# Single replacements in a nanobody designed against a Thalassococcus Hpt domain-containing protein

Target, an Hpt domain-containing protein from Thalassococcus: MMSGQSTLEEGLSRIRQSFVTRLSGYSVDLLAFLAAPSSIETVDSALFALHKISGSAATLGFSELGMQSKQAEEILREDLTKYAYPSDISVDAVRVVYLTSQEILDASA

Starting nanobody, numbered sequentially along the chain: QVQLQESGGGLVQAGGSLRLSCAASGSTVRGKQMTWYRQAPGKQREWVATMLSNGRTFYASSVEGRFTLSRDNAKNTVYLQMNSLKPEDTAVYYCNLLRGAVGYWGQGTQVTVSS

Predicted structure:
């Protein structure tokens, strides 16, 4: 069985693995935010990570992570507008994205 | 196919307690990330509690100290014990099971806390 039979499956697997690799880097940014949520630098890098995850995760089959990331990004942006600092609700929302990311990364190892 | 069924919701007075159940079929709850969410009318879905694959638990700040997540592998069920309930806890509660890359959802169970 030589030609074409798994080309689509190989392509999807490659795209998912590329996402998992990037998720590892985003996960570091989320952890930094959780360790120091009042830092402008960690907030900015967390927002970037959440945006990237929410933009691609669902279409690659990581639907739960995608939904969590979209919600966390929305909550965090609203907090920054209203209070100029992340609330406990924002920190909680980012924490669940981080926890789910770690489960996905561990399952991929 | 993985299916989740929540139960145990109902009407309770403030200060009261309820225990929600999430029974799974088509997958074990053992070794899975299990999460409870809730959604009140007109609001975004809110994370409540997560049990990791290794059994460690984490709680939203609004429920920490009042809610306890536990797992019974023999019954393939996860429980959310909710104590000291407040009207703000009124919502539909959803259970989620993460299996690999895919999250599975139940239909939800209504919790109503009257003052």
């Amino acid at each position: 069985m030589m030609s074409g039979q798994s080309t689509l499956e190989e392509g999807l697997s490659r795209i998912r693995q590329s996402f998992v690799t990037r998720l590892s880097g985003y996960s570091v940014d989320l952890l930094a935010f959780l360790a120091a949520p009042s830092s402008i630098e960690t907030v900015d890098s967390a927002l970037f990570a959440l945006h990237k995850i929410s933009g691609s995760a669902a279409t690659l089959g990581f639907s739960e992570l995608g939904m969590q990331s979209k919600q966390a990004e929305e909550i965090l942006r609203e907090d920054l507008t209203k209070y100029a600092y992340p609330s406990d609700i924002s920190v909680d929302a980012v924490r669940v994205v981080y926890l789910t990311s770690q489960e996905i990364l561990d399952a991929s190892a | 196919q993985v299916q989740l069924q929540e139960s145990g919701g109902g009407l309770v007075q403030a200060g009261g307690s309820l225990r929600l159940s999430c029974a799974a079929s088509g997958s074990t709850v053992r070794g899975k990330q299990m999460t409870w969410y809730r959604q009140a009318p007109g609001k975004q879905r809110e994370w409540v509690a997560t049990m990791l694959s290794n059994g460690r638990t984490f709680y939203a700040s609004s429920v920490e100290g009042r809610f306890t997540l536990s797992r019974d592998n023999a019954k393939n069920t996860v429980y959310l014990q909710m104590n000291s309930l407040k009207p703000e806890d009124t919502a539909v509660y959803y259970c989620n099971l993460l299996r690999g890359a895919v999250g599975y959802w139940g239909q939800g169970t209504q919790v109503t806390v009257s003052s």

All structures and effects on binding described here were computed predictions rather than measurements.

Step 1. The replacement G103D, in the binder's CDR3, was predicted to weaken binding greatly. The glycine had only grazed target S63 and E64, and with aspartate the nanobody could not be placed reliably on the target. A carboxylate beside target E64 may have been repelled, or the loop may have needed glycine's flexibility. The starting design remained the parent sequence.

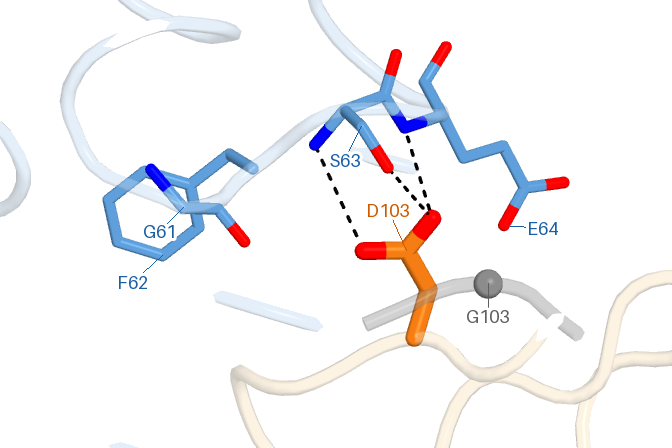
G103D near target G61, F62, S63 and E64, with the old side chain in gray, the new one in orange and target residues in blue. Here and below, any dashes link polar atoms that lie close in one sampled model; the description keeps to bonds found in a majority of the models.

Step 2. S53N, in CDR2, came out far behind in the prediction and was discarded. The serine had formed a hydrogen bond to target E103. Asparagine can also donate hydrogen bonds, but the variant gave no dependable model of the complex, suggesting that its longer amide could not stand in for the short hydroxyl.

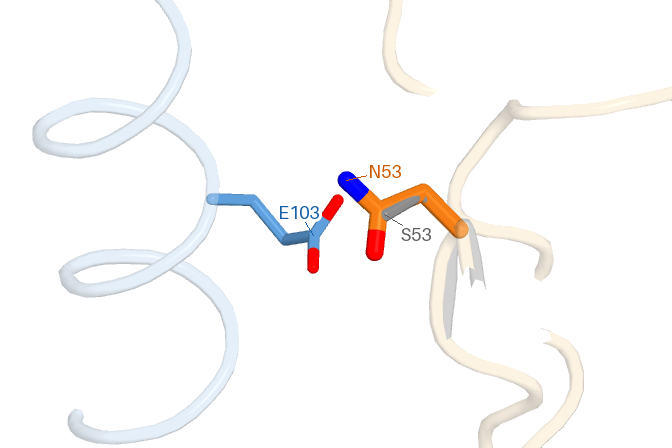
S53N beside target E103, with the variant superimposed on the parent's pose.

Step 3. Y59R, also in CDR2, was far inferior by the score and was not kept. The tyrosine had made no consistent contact with the target, yet the arginine variant had no well-defined binding mode. The contacts did not explain this result.

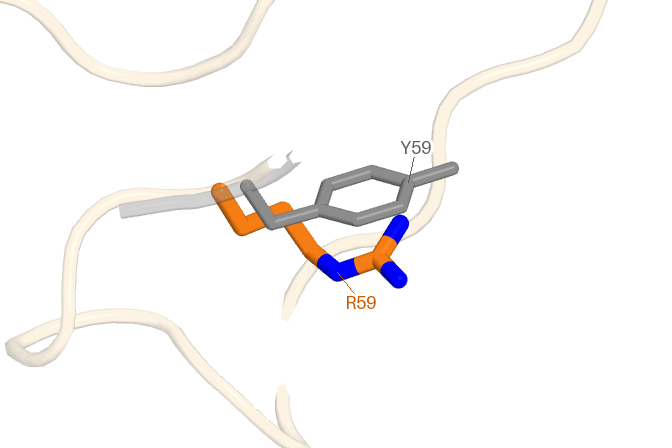
Y59R, with no target residue near enough to be drawn.

Step 4. With A101Y, in CDR3, the modelled interface improved. Alanine had rested against target F62, whereas tyrosine reached both F62 and I104, and its backbone formed hydrogen bonds with the backbone of target S63 and E64. Elsewhere, binder T50 lost its contact with target L99. The gain could have come from the wider hydrophobic contact, the backbone pairing or both. This variant became the parent sequence.

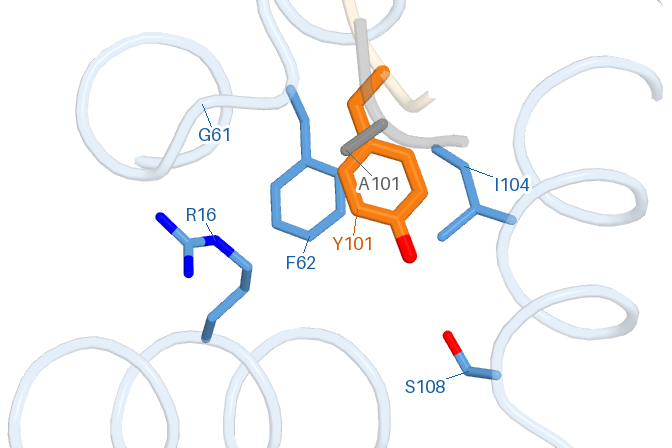
A101Y among target R16, G61, F62, I104 and S108.

Step 5. Y101G, at the same CDR3 position, was predicted to strengthen binding. Glycine gave up the packing against target F62 and I104 but kept the backbone hydrogen bonds to S63 and E64. The aromatic ring was therefore dispensable, and the backbone pairing was probably the valuable feature, which a flexible glycine may have accommodated with less strain. G101 was carried forward.

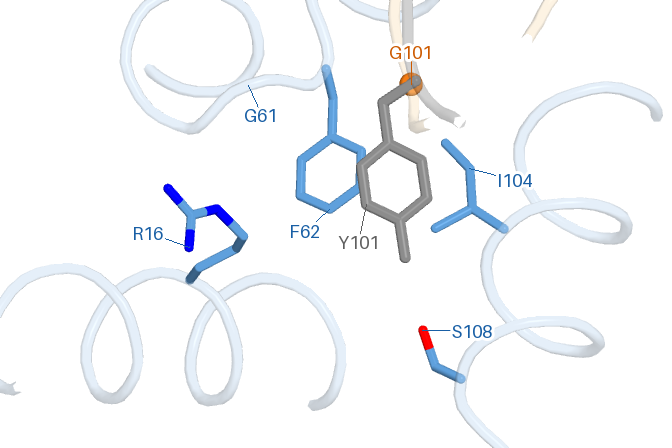
Y101G among target R16, G61, F62, I104 and S108.

Step 6. L98M, in CDR3, came out ahead in the prediction. Leucine had lain against target E64, and methionine kept that contact while also reaching target T100. Its longer, unbranched side chain probably spanned the space between these two helical residues better, without adding a charge. M98 joined G101 in the parent sequence.

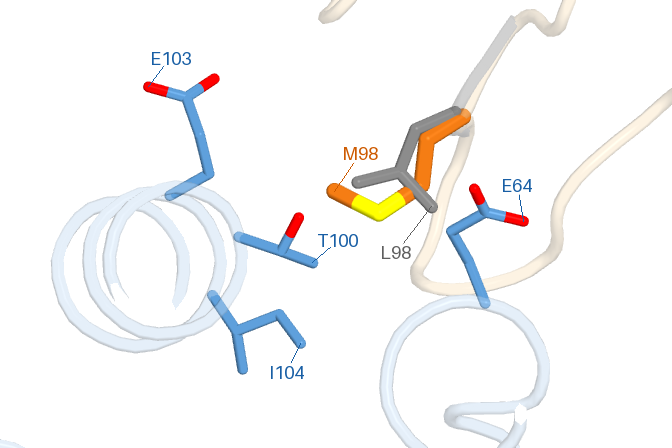
L98M with target E64, T100, E103 and I104.

Step 7. The variant carrying M98R, at the same position, was expected to be a much weaker binder. Arginine still touched target T100 and formed salt bridges with E64 and E103, but the nanobody shifted. Binder Q33 traded its hydrogen bond to target T100 for one to the backbone of L99, while target E103 lost its packing with binder L52 and its bond to the S53 backbone. New contacts from binder T50 and F58 to target L99 and R95, respectively, did not make up the difference. The charge pairing apparently came at the cost of the surrounding fit, and methionine was retained.

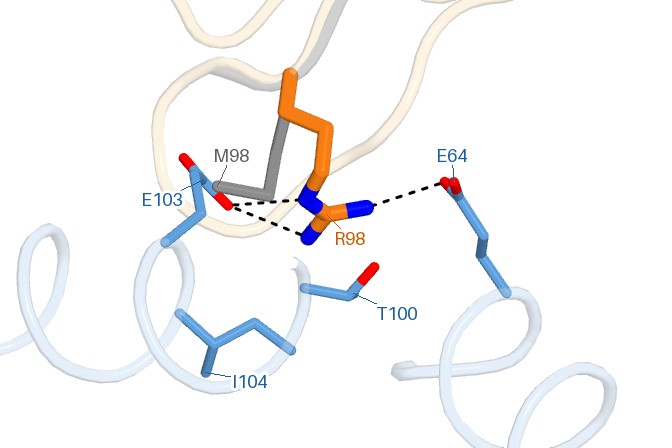
M98R with target E64, T100, E103 and I104, with the parent binder superimposed on the new pose.

Step 8. L52I, in CDR2, was far inferior to the parent sequence by the score. Leucine had packed against target L99 and E103, whereas its isomer yielded no trustworthy placement of the nanobody. Since size and hydrophobicity were nearly unchanged, branching next to the backbone was the likely difficulty. Leucine stayed.

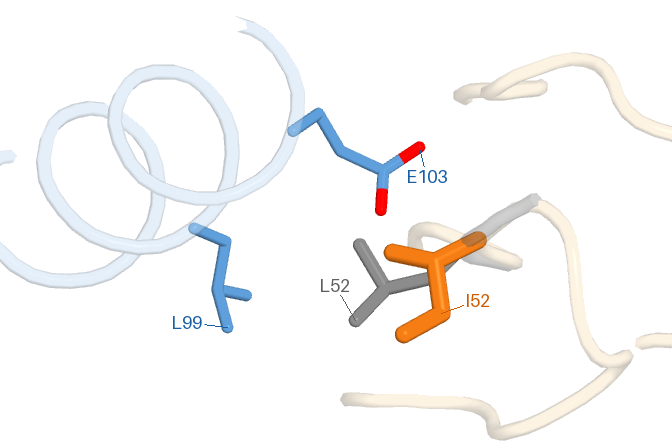
L52I near target L99 and E103, with the variant overlaid on the parent's pose.

Step 9. G101N, in CDR3, was predicted to weaken binding and was not adopted. Asparagine preserved the backbone hydrogen bonds to target S63 and E64 and added a contact with F62, so no lost contact accounted for the decline. As with tyrosine, a side chain against target F62 seemed to be worth less than the conformational freedom of glycine.

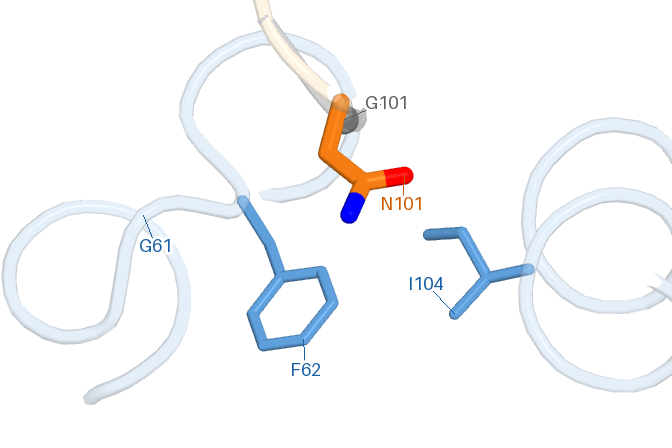
G101N beside target G61, F62 and I104.

Step 10. With Q33R, in CDR1, the modelled interface deteriorated sharply. Glutamine had both hydrogen-bonded to and packed against target T100, and with arginine the arrangement of the complex became uncertain. Although the acidic target E103 lay nearby, the longer, charged side chain may not have fitted a site suited to a neutral amide. The parent sequence was unchanged.

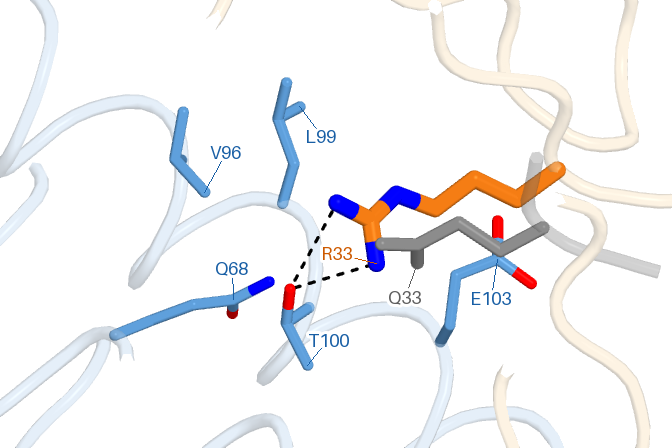
Q33R among target Q68, V96, L99, T100 and E103.

Step 11. S53H, in CDR2, fell far behind in the prediction and was dropped. Like serine, histidine bonded to target E103 through both backbone and side chain, and it also packed against that residue. However, the hydrogen bond from binder Y37 to target E64 disappeared. The bulkier ring may have disturbed the seating of the nanobody, though the contacts only partly explained so large a decline.

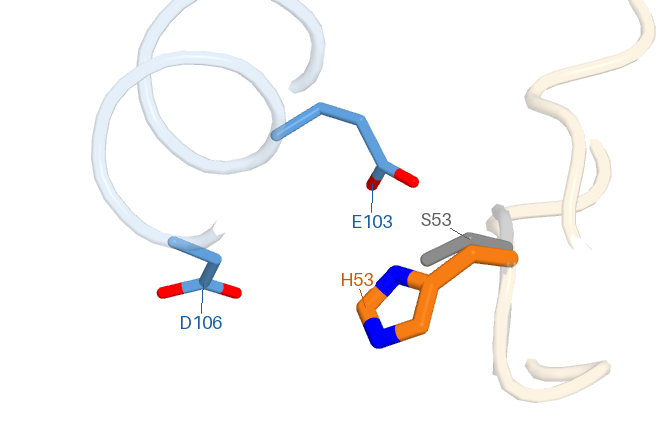
S53H beside target E103 and D106.

Step 12. S53L, at the same site, was predicted to weaken binding severely. Leucine had no polar group to replace serine's side-chain hydrogen bond to target E103, and no reliable complex emerged. Taken with asparagine and histidine, this suggested that the position needed a side chain that was small as well as able to donate a hydrogen bond. Serine was kept.

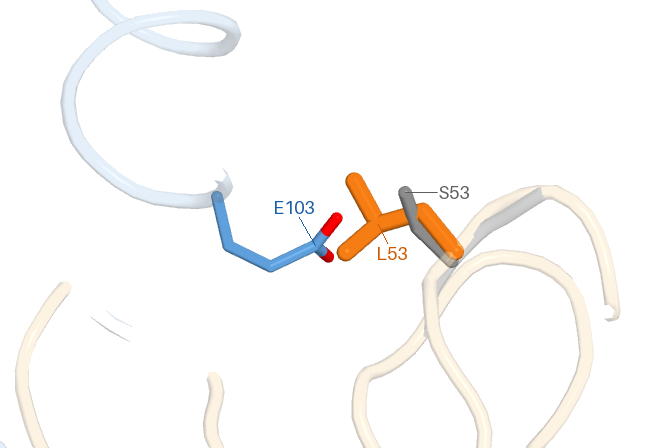
S53L beside target E103, with the variant placed on the parent's pose.

Step 13. Q33G, in CDR1, was markedly inferior by the score and was rejected. Removing the side chain abolished the hydrogen bond and packing with target T100, leaving only a marginal contact with E103. Binder G101 also lost its backbone bond to target E64. With both a longer and a shorter residue faring poorly, glutamine appeared to offer a suitable reach and polarity.

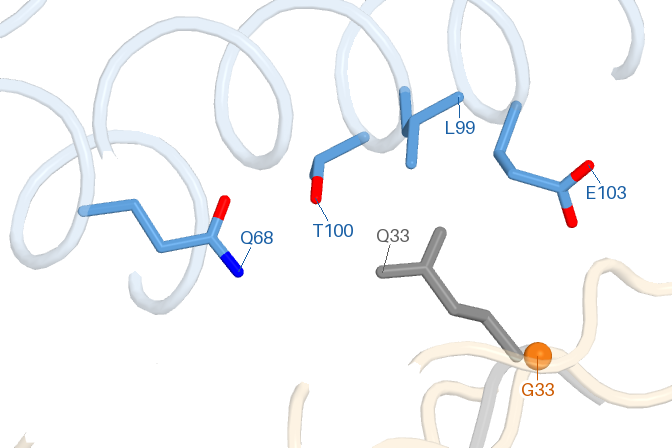
Q33G with target Q68, L99, T100 and E103.

Step 14. G101V, in CDR3, gave a variant expected to be a far weaker binder. Valine lay against target G61 and F62, but the backbone hydrogen bonds to S63 and E64 were gone. Its β-branched side chain probably restricted the backbone geometry needed for that pairing, which tyrosine and asparagine had both allowed. Glycine remained in the parent sequence.

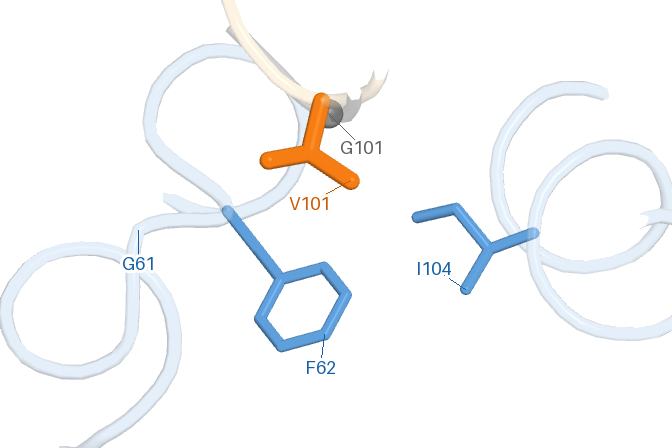
G101V beside target G61, F62 and I104.

Step 15. After T50I, in CDR2, the modelled interface deteriorated substantially. Threonine had only brushed target V96, whereas isoleucine packed against it and the nanobody moved. In the binder's framework, Q44 gained a contact with target K70, and W47 gained contacts with target Q68 and Q71 while leaving D92. Binder Y37 lost its hydrogen bond to target E64, and binder L52 its packing on target E103. Closer hydrophobic contact at one point seemed to have displaced more useful interactions, and the replacement was not kept.

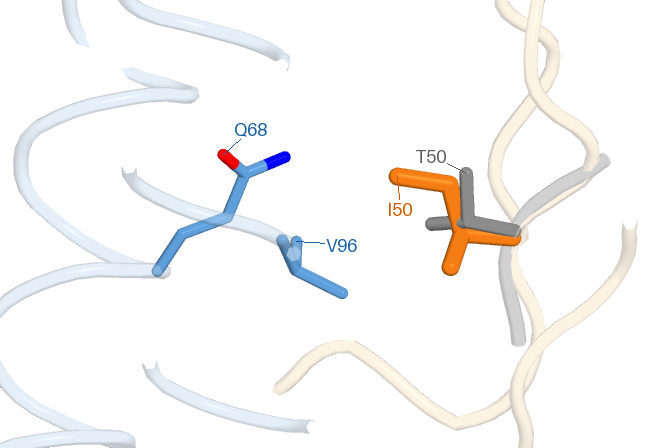
T50I near target Q68 and V96, with the parent binder overlaid on the new pose.

Step 16. T50R, at the same position, came out far behind the parent sequence in the prediction. In place of threonine's light touch on target V96, the variant showed no convincing way of docking. A long, charged side chain was presumably hard to accommodate near the hydrophobic target residues V96 and L99. Both replacements here pointed to limited room, and threonine stayed.

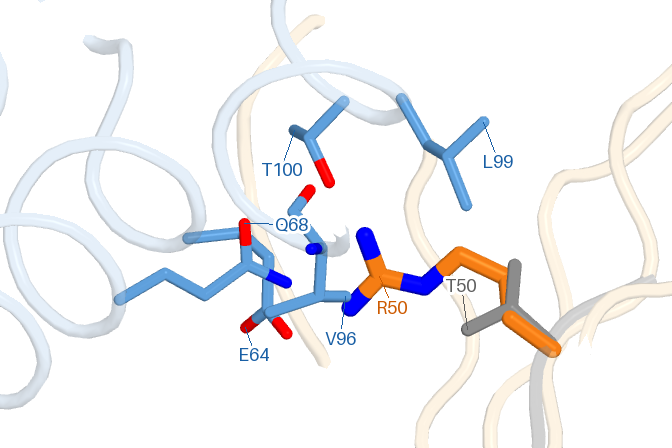
T50R among target E64, Q68, V96, L99 and T100, with the variant superimposed on the parent's pose.

Step 17. L52V, in CDR2, was predicted to weaken binding and was set aside. Leucine had spanned target L99 and E103, but valine scarcely reached L99, and the nanobody repositioned. Binder Q33 and T50 now packed against target L99, and binder F58 against target R95. Hydrogen bonds were lost from binder Q33, Y37 and the S53 backbone to target T100, E64 and E103, respectively. Together with isoleucine, this implied that leucine's particular shape helped hold the nanobody in register.

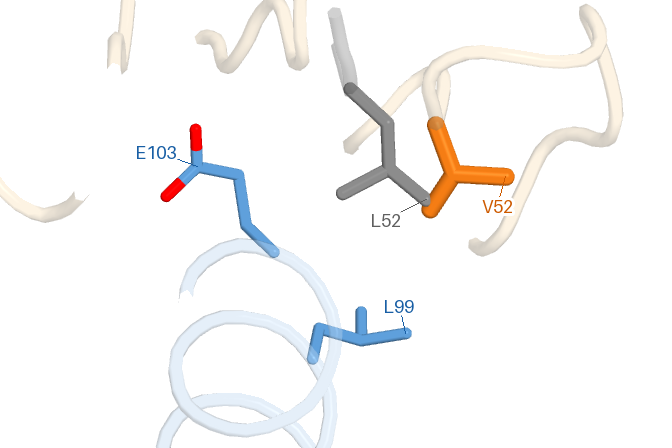
L52V near target L99 and E103.

Step 18. F58W, in CDR2, was about level with the parent sequence by the score. Tryptophan kept phenylalanine's contact with target L99 and extended to R95. The site apparently tolerated a larger aromatic ring without benefiting from it, and phenylalanine was retained.

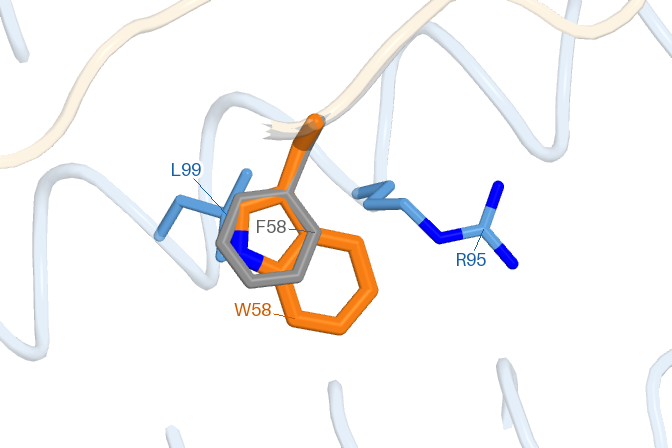
F58W beside target R95 and L99.

The best design overall was the one reached in step 6, which differed from the start by L98M and A101G. It was expected to be a much stronger binder than the starting nanobody, and its interface was predicted with confidence.

Final sequence: QVQLQESGGGLVQAGGSLRLSCAASGSTVRGKQMTWYRQAPGKQREWVATMLSNGRTFYASSVEGRFTLSRDNAKNTVYLQMNSLKPEDTAVYYCNLMRGGVGYWGQGTQVTVSS

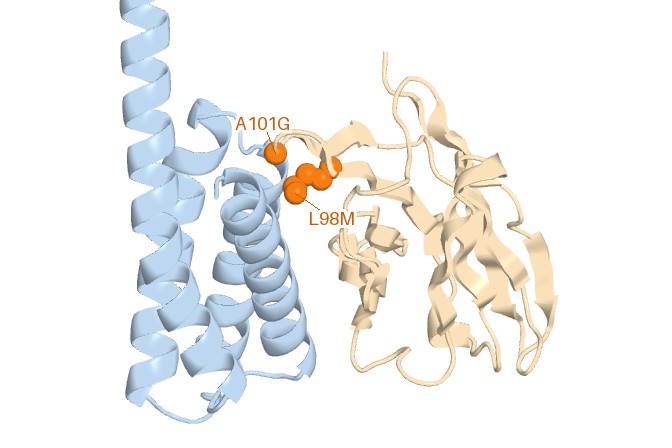
The whole final complex, with the target in pale blue, the binder in pale orange and side chains that differ from the start as orange spheres.

On this largely helical target surface, the predictions favored a CDR3 whose backbone could pair with target S63 and E64. Glycine served best among the residues tried at binder position 101, and a flexible, uncharged methionine at position 98 bridged target E64 and T100. In the binder's other loops, they favored a neutral amide at position 33 for target T100, a small hydroxyl at 53 for target E103, leucine at 52 across target L99 and E103, and an aromatic ring at 58 against target L99.

The rest of the modelled interface came from positions that were never varied, so their preferences remained untested. Binder Y37 hydrogen-bonded to target E64 and Q68, binder N96 to target E64, binder S61 to target D92, and the backbone of binder R45 to target Q71. Framework W47 covered target D92 and V96, and framework W105 lay against target M67.

The predictions disfavored arginine at binder positions 33, 50, 59 and 98, despite the acidic residues on the target, as well as aspartate at binder position 103. They also went against β-branched residues at 52 and 101, larger side chains at 50 and 53, and loss of the side chain at 33. Overall, they favored added packing only where the nanobody's placement and its existing hydrogen bonds were preserved.